# Editing a nanobody against a ParB-like nuclease domain protein

The target is a ParB-like nuclease domain-containing protein from Chryseobacterium.

Target sequence: MVREATVGQAKNWISTELGMQSVKAIDDIAGKLAKNDPFVFSQPIKVVQAEGKTFILNGHHRIEAAIKMGYEGSIPYQRIPASQISQHSGFSNISELLKAFGH

Starting nanobody, numbered sequentially along the chain: DVQLQASGGGSVQAGGSLRLSCVASQNLSSFLFMGWYRQVPGSQRERVALIFNDVKDYAGSVEGRFTISRDNAKNSIYLQMNNLKPEDSAVYYCRATQFRNYWGQGTQVTVSS

Computed backbone of the complex, before any changes:
């Protein structure tokens, strides 16, 4: 089931992407959003929900670009079950993710 | 700017069928989401059917009875509604998304028992 979020909802999601954010990558995506490039969100953002929080497993730069541009459209996302997190992230399980980024 | 023109609503007895159409002012390939929503007065607009890429998704209440489709050559999306029930009575809106959400003006569907 494909889910939709607004920028207002996605602003509260927590990034779990380790390493430095690339300003260039965010700006490149922002330019594509401004041109209505359909491939920016052709693959849903992947998240996991735990302890009342939503963690981004994949797609942080695309969300940051959407926030930067005031994107008014829909952000497609997929909720990954906690049991499948190792298939979609660098974490072995939800406990490891929560230890690193939880609270 | 995108224009969406919805049509095909009307009155029908329970068990009947209707086909809604929505014509877009741009190629359908320019949209991320395309779909149909409905609203009964006093309630929030609810999703009925959606296309995302080539994947179709339906509300549980209409699954098996409604079919969303598109015709890229006519810049149109459709909702085929079969085995209609009185609870399907609502204003139906088409929606398409790019950088912004765009809505059609709505078309009334009324199903009599």

All structures and effects on binding here are computed estimates, not measurements.

## F99P

F99 in CDR3 packs against target L33, M69, G70 and Y71, and its backbone hydrogen-bonds to target N36, E72 and G73. What does proline do here?

Prediction: The candidate ranks far worse and has no reliable pose. Proline lacks a backbone NH and restricts the loop, which probably disrupts the pairing with the target's backbone.

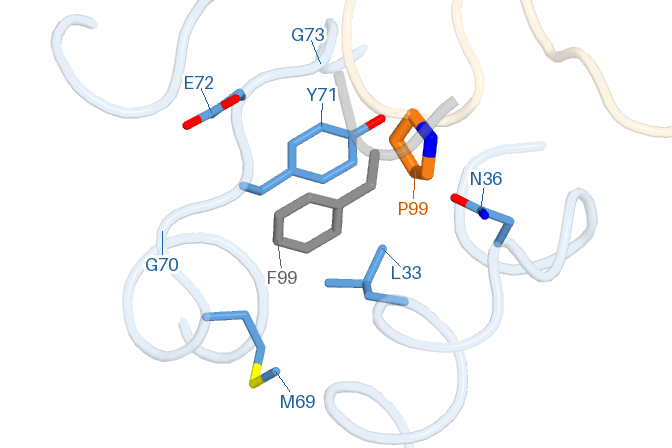
F99P overlaid on the earlier pose near target L33, N36 and M69 to G73, with the old side chain gray, the new one orange and target residues blue. Here and below, any dashes link polar atoms that lie close in one sampled model; the text follows the consensus of the predictions, so the two can differ.

## S30T

S30 in CDR1 only grazes target N36. How does threonine compare?

Prediction: It comes out ahead and becomes the running best. T30 still just brushes N36, but binder R47 gains a hydrogen bond to the backbone of target V2, L50 packs against V2, and N53 against target S42. The benefit may be indirect, through a subtle shift of the loop.

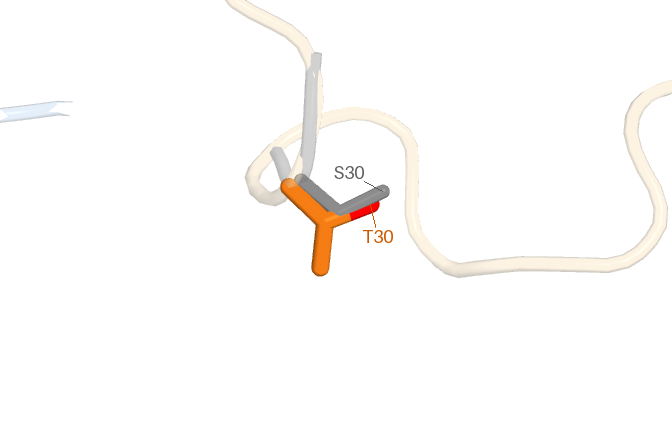
S30T, with no target residue close enough to draw.

## F99V

The ring of F99 lies against target L33 and M69 to Y71. What happens with the smaller valine?

Prediction: The candidate scores far below the running best, with no dependable placement. Valine keeps the backbone NH, so the surrounding design seems to rely on the ring's packing.

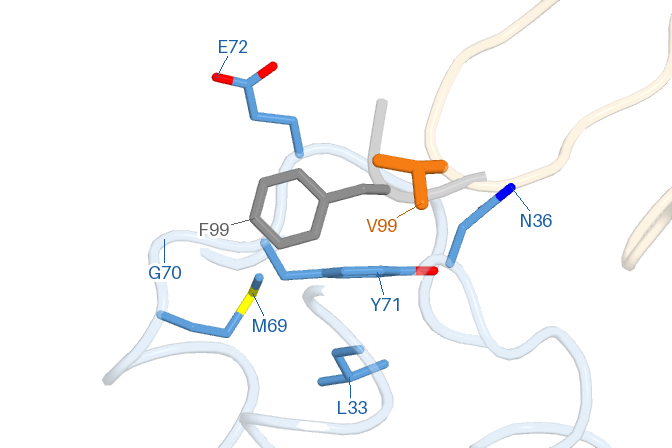
F99V beside target L33, N36 and M69 to E72.

## F33M/N53V/Q98D/F99T

F33 in CDR1 contacts target V2, E4, S74 and P76, and N53 in CDR2 hydrogen-bonds to the backbone of target S42. In CDR3, Q98 rests on target N36 and F99 on the patch around target Y71. How does replacing all four fare?

Prediction: Predicted binding is much weaker, and the pose is uncertain. Two rings and a hydrogen-bonding amide disappear together, so no single edit can be blamed.

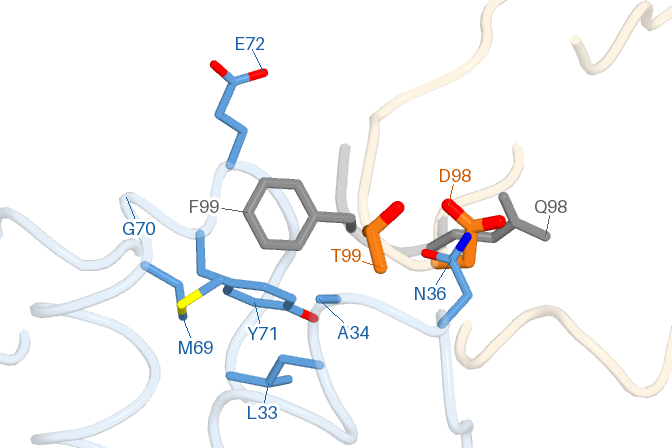
F99T and Q98D overlaid on the earlier pose near target L33, N36 and M69 to E72.

## F99G

F99 meets target L33 and M69 to G73 through its ring and backbone. What if only the backbone remains?

Prediction: The edit is predicted to be very damaging, leaving no convincing pose. Glycine probably both empties the contact and loosens the loop.

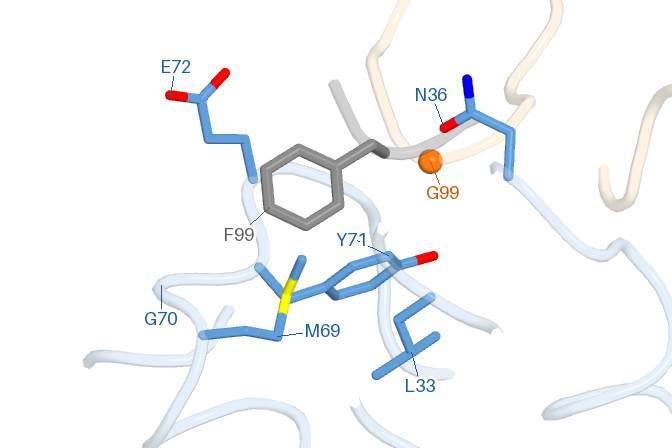
F99G beside target L33, N36 and M69 to E72.

## L32D

L32 in CDR1 sits against target F41 and P76. How does aspartate fare?

Prediction: It ranks far worse, with no settled binding position. Burying a charge against these nonpolar rings is likely to be costly.

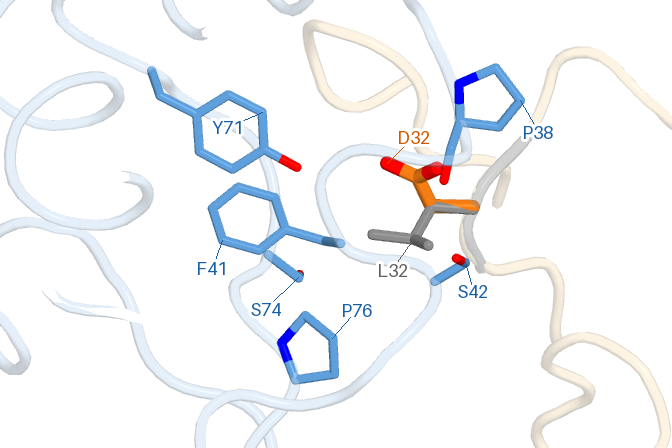
L32D overlaid on the earlier pose near target P38, F41, Y71 and P76.

## F52Y/Q98N

F52 in CDR2 packs against target V2, P44 and P76, while Q98 touches target N36. What comes of adding a hydroxyl to one and shortening the other?

Prediction: Predicted binding is stronger, and both edits enter the running best. Y52 keeps V2 and P76, loses P44, and hydrogen-bonds to the backbone of target F41 and S42. N98 keeps N36 and adds a backbone hydrogen bond to target Y71, while binder R100 leaves target E72. The hydroxyl plausibly helps by satisfying exposed backbone, though neither edit is tested alone.

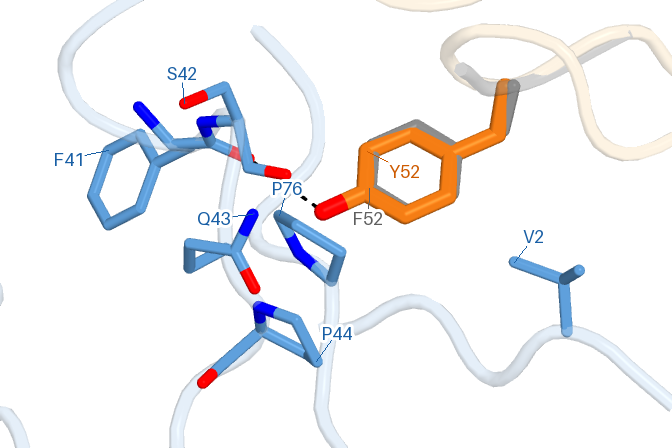
F52Y beside target V2, F41 to P44 and P76.

## R95Y

R95 in CDR3 forms a salt bridge with target E4 and a hydrogen bond with target S74. What is the effect of tyrosine?

Prediction: The candidate falls far behind. Y95 hydrogen-bonds to both residues and packs against E4, but it is uncharged. Some contacts form elsewhere, while binder L50, N53 and D57 lose packing against target V2, S42 and M1, respectively. Hydrogen bonds apparently cannot replace the charge pair.

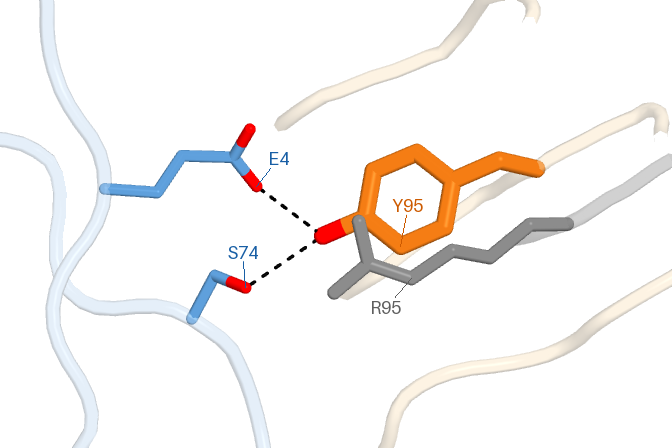
R95Y beside target E4 and S74.

## L32F

L32 contacts target F41 and P76. How does a larger nonpolar side chain do?

Prediction: It scores far below the running best. F32 keeps F41 and reaches target L33, N36, D37, P38 and Y71, but loses P76. The ring may be too bulky for leucine's place, and touching more residues need not mean fitting better.

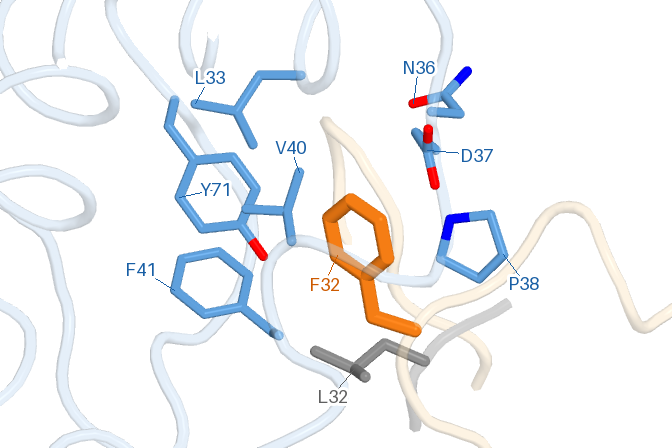
L32F beside target L33, N36 to P38, F41 and Y71.

## Y52I/N98Y

Y52 lies against target V2 and P76 and bonds to the backbone of target F41 and S42. N98 touches target N36 and Y71. What follows from isoleucine at 52 and tyrosine at 98?

Prediction: The candidate ranks far worse and cannot be placed reliably. Isoleucine lacks the ring and hydroxyl, and tyrosine may crowd CDR3. Either could be responsible.

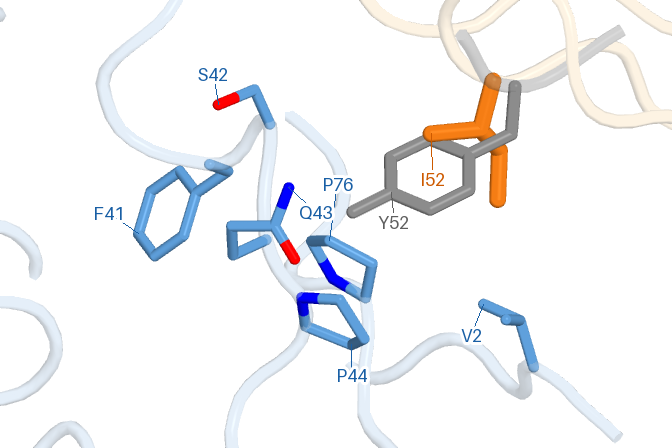
Y52I beside target V2, F41 to P44 and P76.

## F99V alongside Y52 and N98

F99 still packs against target L33 and M69 to Y71. How does valine fare now that the binder carries Y52 and N98?

Prediction: Predicted binding is again much weaker, with no trustworthy pose. Those earlier edits evidently do not offset the missing ring.

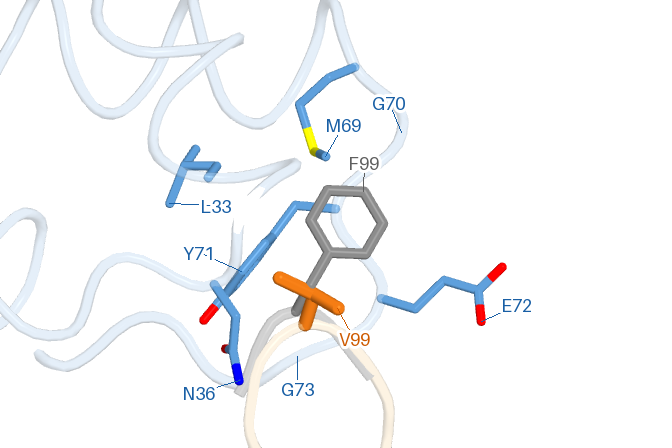
F99V beside target L33, N36 and M69 to G73.

## F33V/L50M/D57Q/F99V

F33 covers target V2, E4, S74 and P76. In CDR2, L50 touches target V2, and D57 contacts target M1 and V2, bonding to the latter's backbone. F99 lies on the patch around target Y71. What do these four edits do together?

Prediction: The candidate scores above the running best and replaces it, carrying all four forward. V33 makes only faint contact, M50 reaches both V2 and E4, and Q57 keeps the contacts of D57. V99 packs against target N36, P38 and Y71 and retains the backbone pairing with target E72 and G73.

Binder L32 gains target F39, and Y52 packs against target S42 and P44, although the hydrogen bonds from R95 to S74 and from N98 to Y71 are lost. Since F99V alone is predicted to be damaging, its companions presumably let the interface settle differently. Which of them matters is unresolved.

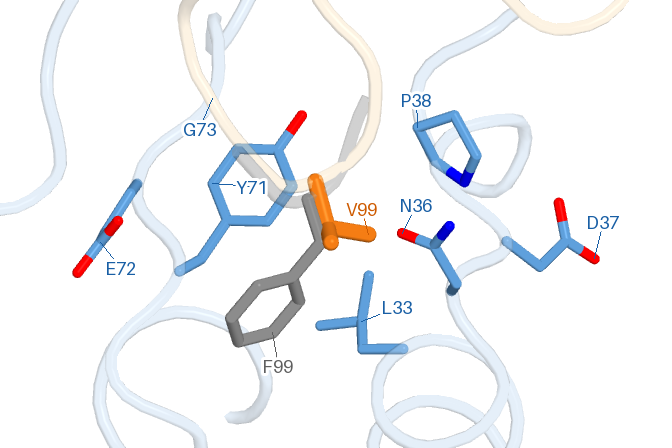
F99V beside target L33, N36 to P38 and Y71 to G73.

## N101G

N101 in CDR3 lightly brushes target E72 and G73. What does glycine do?

Prediction: It comes out far behind, without a reliable pose. Such faint contacts do not explain this, but added flexibility may unsettle CDR3.

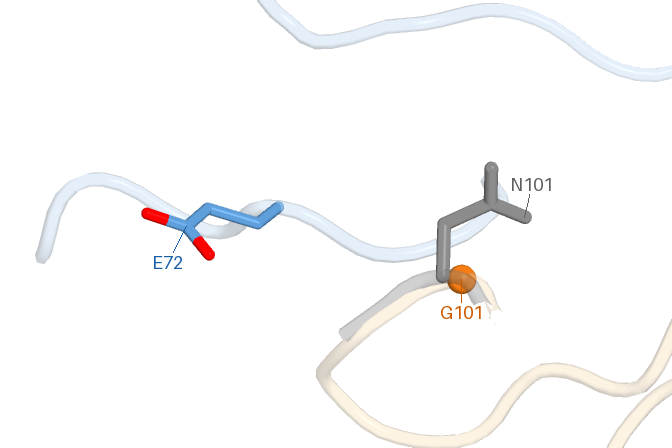
N101G beside target E72.

## M34L

M34 in CDR1 has no consistent contact with the target. How does leucine compare?

Prediction: The edit is predicted to be tolerated, ranking about level, and is not kept. L34 also stays off the target, so this nonpolar exchange probably changes little.

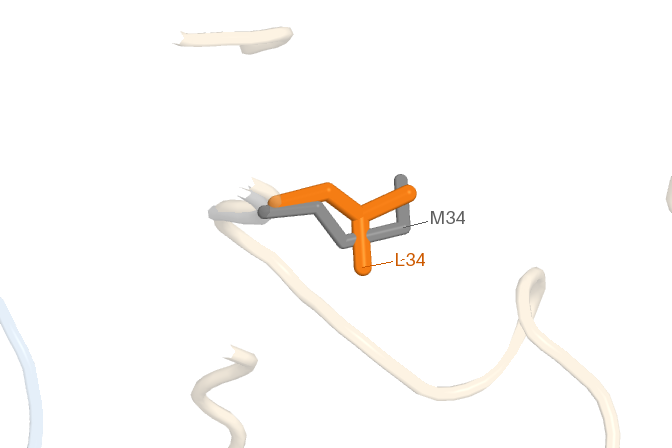
M34L, with no target residue close enough to draw.

## V33L/V99T

V33 skims target E4, S74 and P76. V99 contacts target N36, P38 and Y71 and pairs with the backbone of target E72 and G73. How do leucine and threonine fare?

Prediction: The pair ranks far worse. Binder L33 packs against E4, while M50 loses that contact and T97 loses S74. T99 keeps valine's packing, but its backbone bond to E72 goes, and binder N101 bonds there instead. Crowding at 33 or polarity at 99 could be the cause.

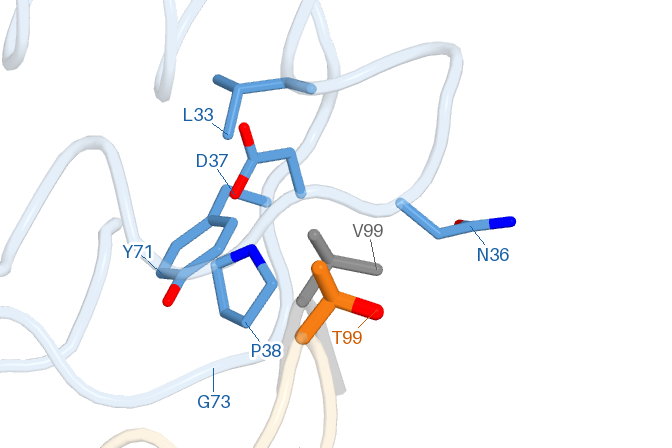
V99T beside target L33, N36 to P38, Y71 and G73.

## S29T

S29 in CDR1 just grazes target F39. What does an extra methyl group do?

Prediction: The candidate scores about even, and S29 stays. T29 is equally peripheral, so the methyl seems to add nothing useful.

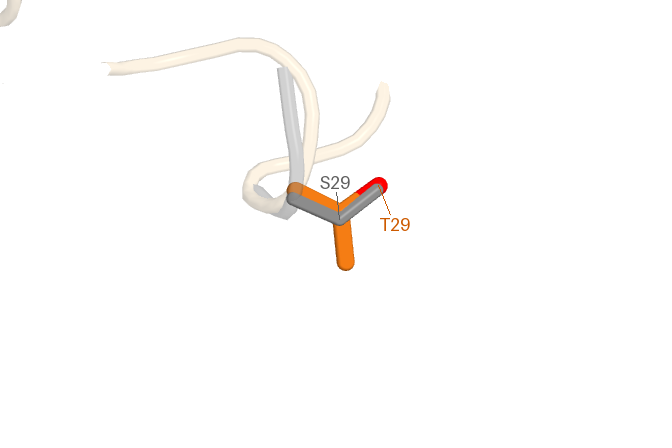
S29T, with no target residue close enough to draw.

## Y52F/N53V/N98D/V99T

Y52 and N53 both bond to the target backbone around S42. N98 touches target P38, and V99 lies against target N36, P38 and Y71. What happens when all four change?

Prediction: The combination is predicted to be very damaging, and its pose is unresolved. F52 and V53 cannot make side-chain hydrogen bonds, and D98 brings negative charge near a target loop containing D37. These are plausible costs, but they cannot be separated from the effect of V99T.

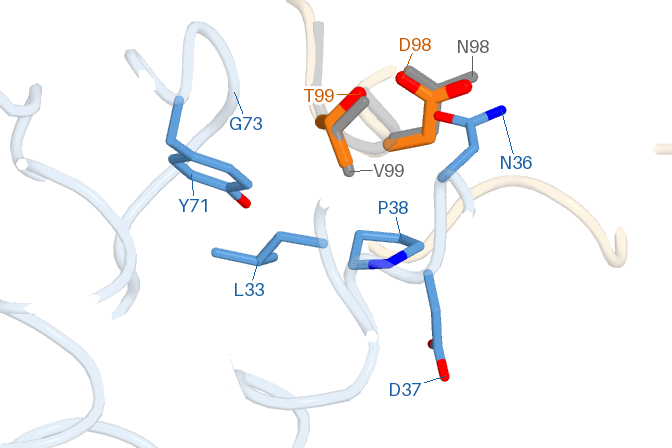
V99T and N98D overlaid on the earlier pose near target N36 to P38, Y71 and G73.

## The resulting design

The overall best carries S30T/F33V/L50M/F52Y/D57Q/Q98N/F99V. It ranks far better than the start, and its interface is predicted with confidence.

Final sequence: DVQLQASGGGSVQAGGSLRLSCVASQNLSTFLVMGWYRQVPGSQRERVAMIYNDVKQYAGSVEGRFTISRDNAKNSIYLQMNNLKPEDSAVYYCRATNVRNYWGQGTQVTVSS

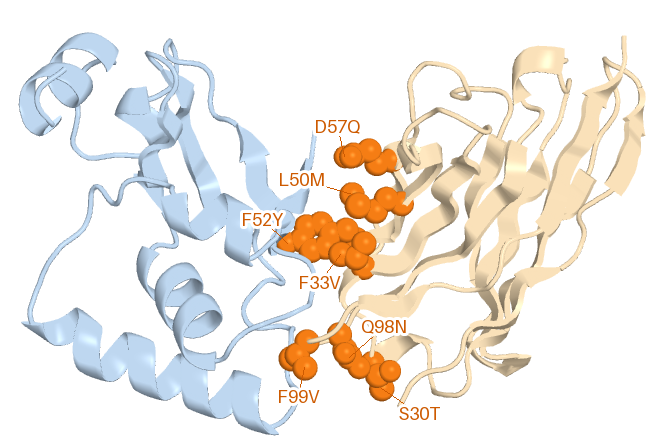
The final complex, with the target pale blue, the binder pale orange and side chains that differ from the start as orange spheres.

## What this target wants from a binder

At target E4, the predictions favor positive charge, supplied by binder R95 and framework R47, with a hydrogen bond from framework Y37. Nearby, binder M50 and Q57 cover the target's N-terminus. Around target F41, S42 and P76, they favor a medium-sized nonpolar residue at binder 32, plus side chains that hydrogen-bond to backbone, as Y52 and N53 do.

In CDR3, they favor a nonpolar residue at 99 whose backbone pairs with target E72 and G73, with binder R100 forming a salt bridge to E72. Phenylalanine suits the starting surroundings, while valine comes out ahead only together with F33V/L50M/D57Q.

The predictions argue against aspartate or phenylalanine at binder 32, tyrosine at 95, proline or glycine at 99, and glycine at 101. They also suggest judging neighboring edits together, since one side chain can rank very differently in different company.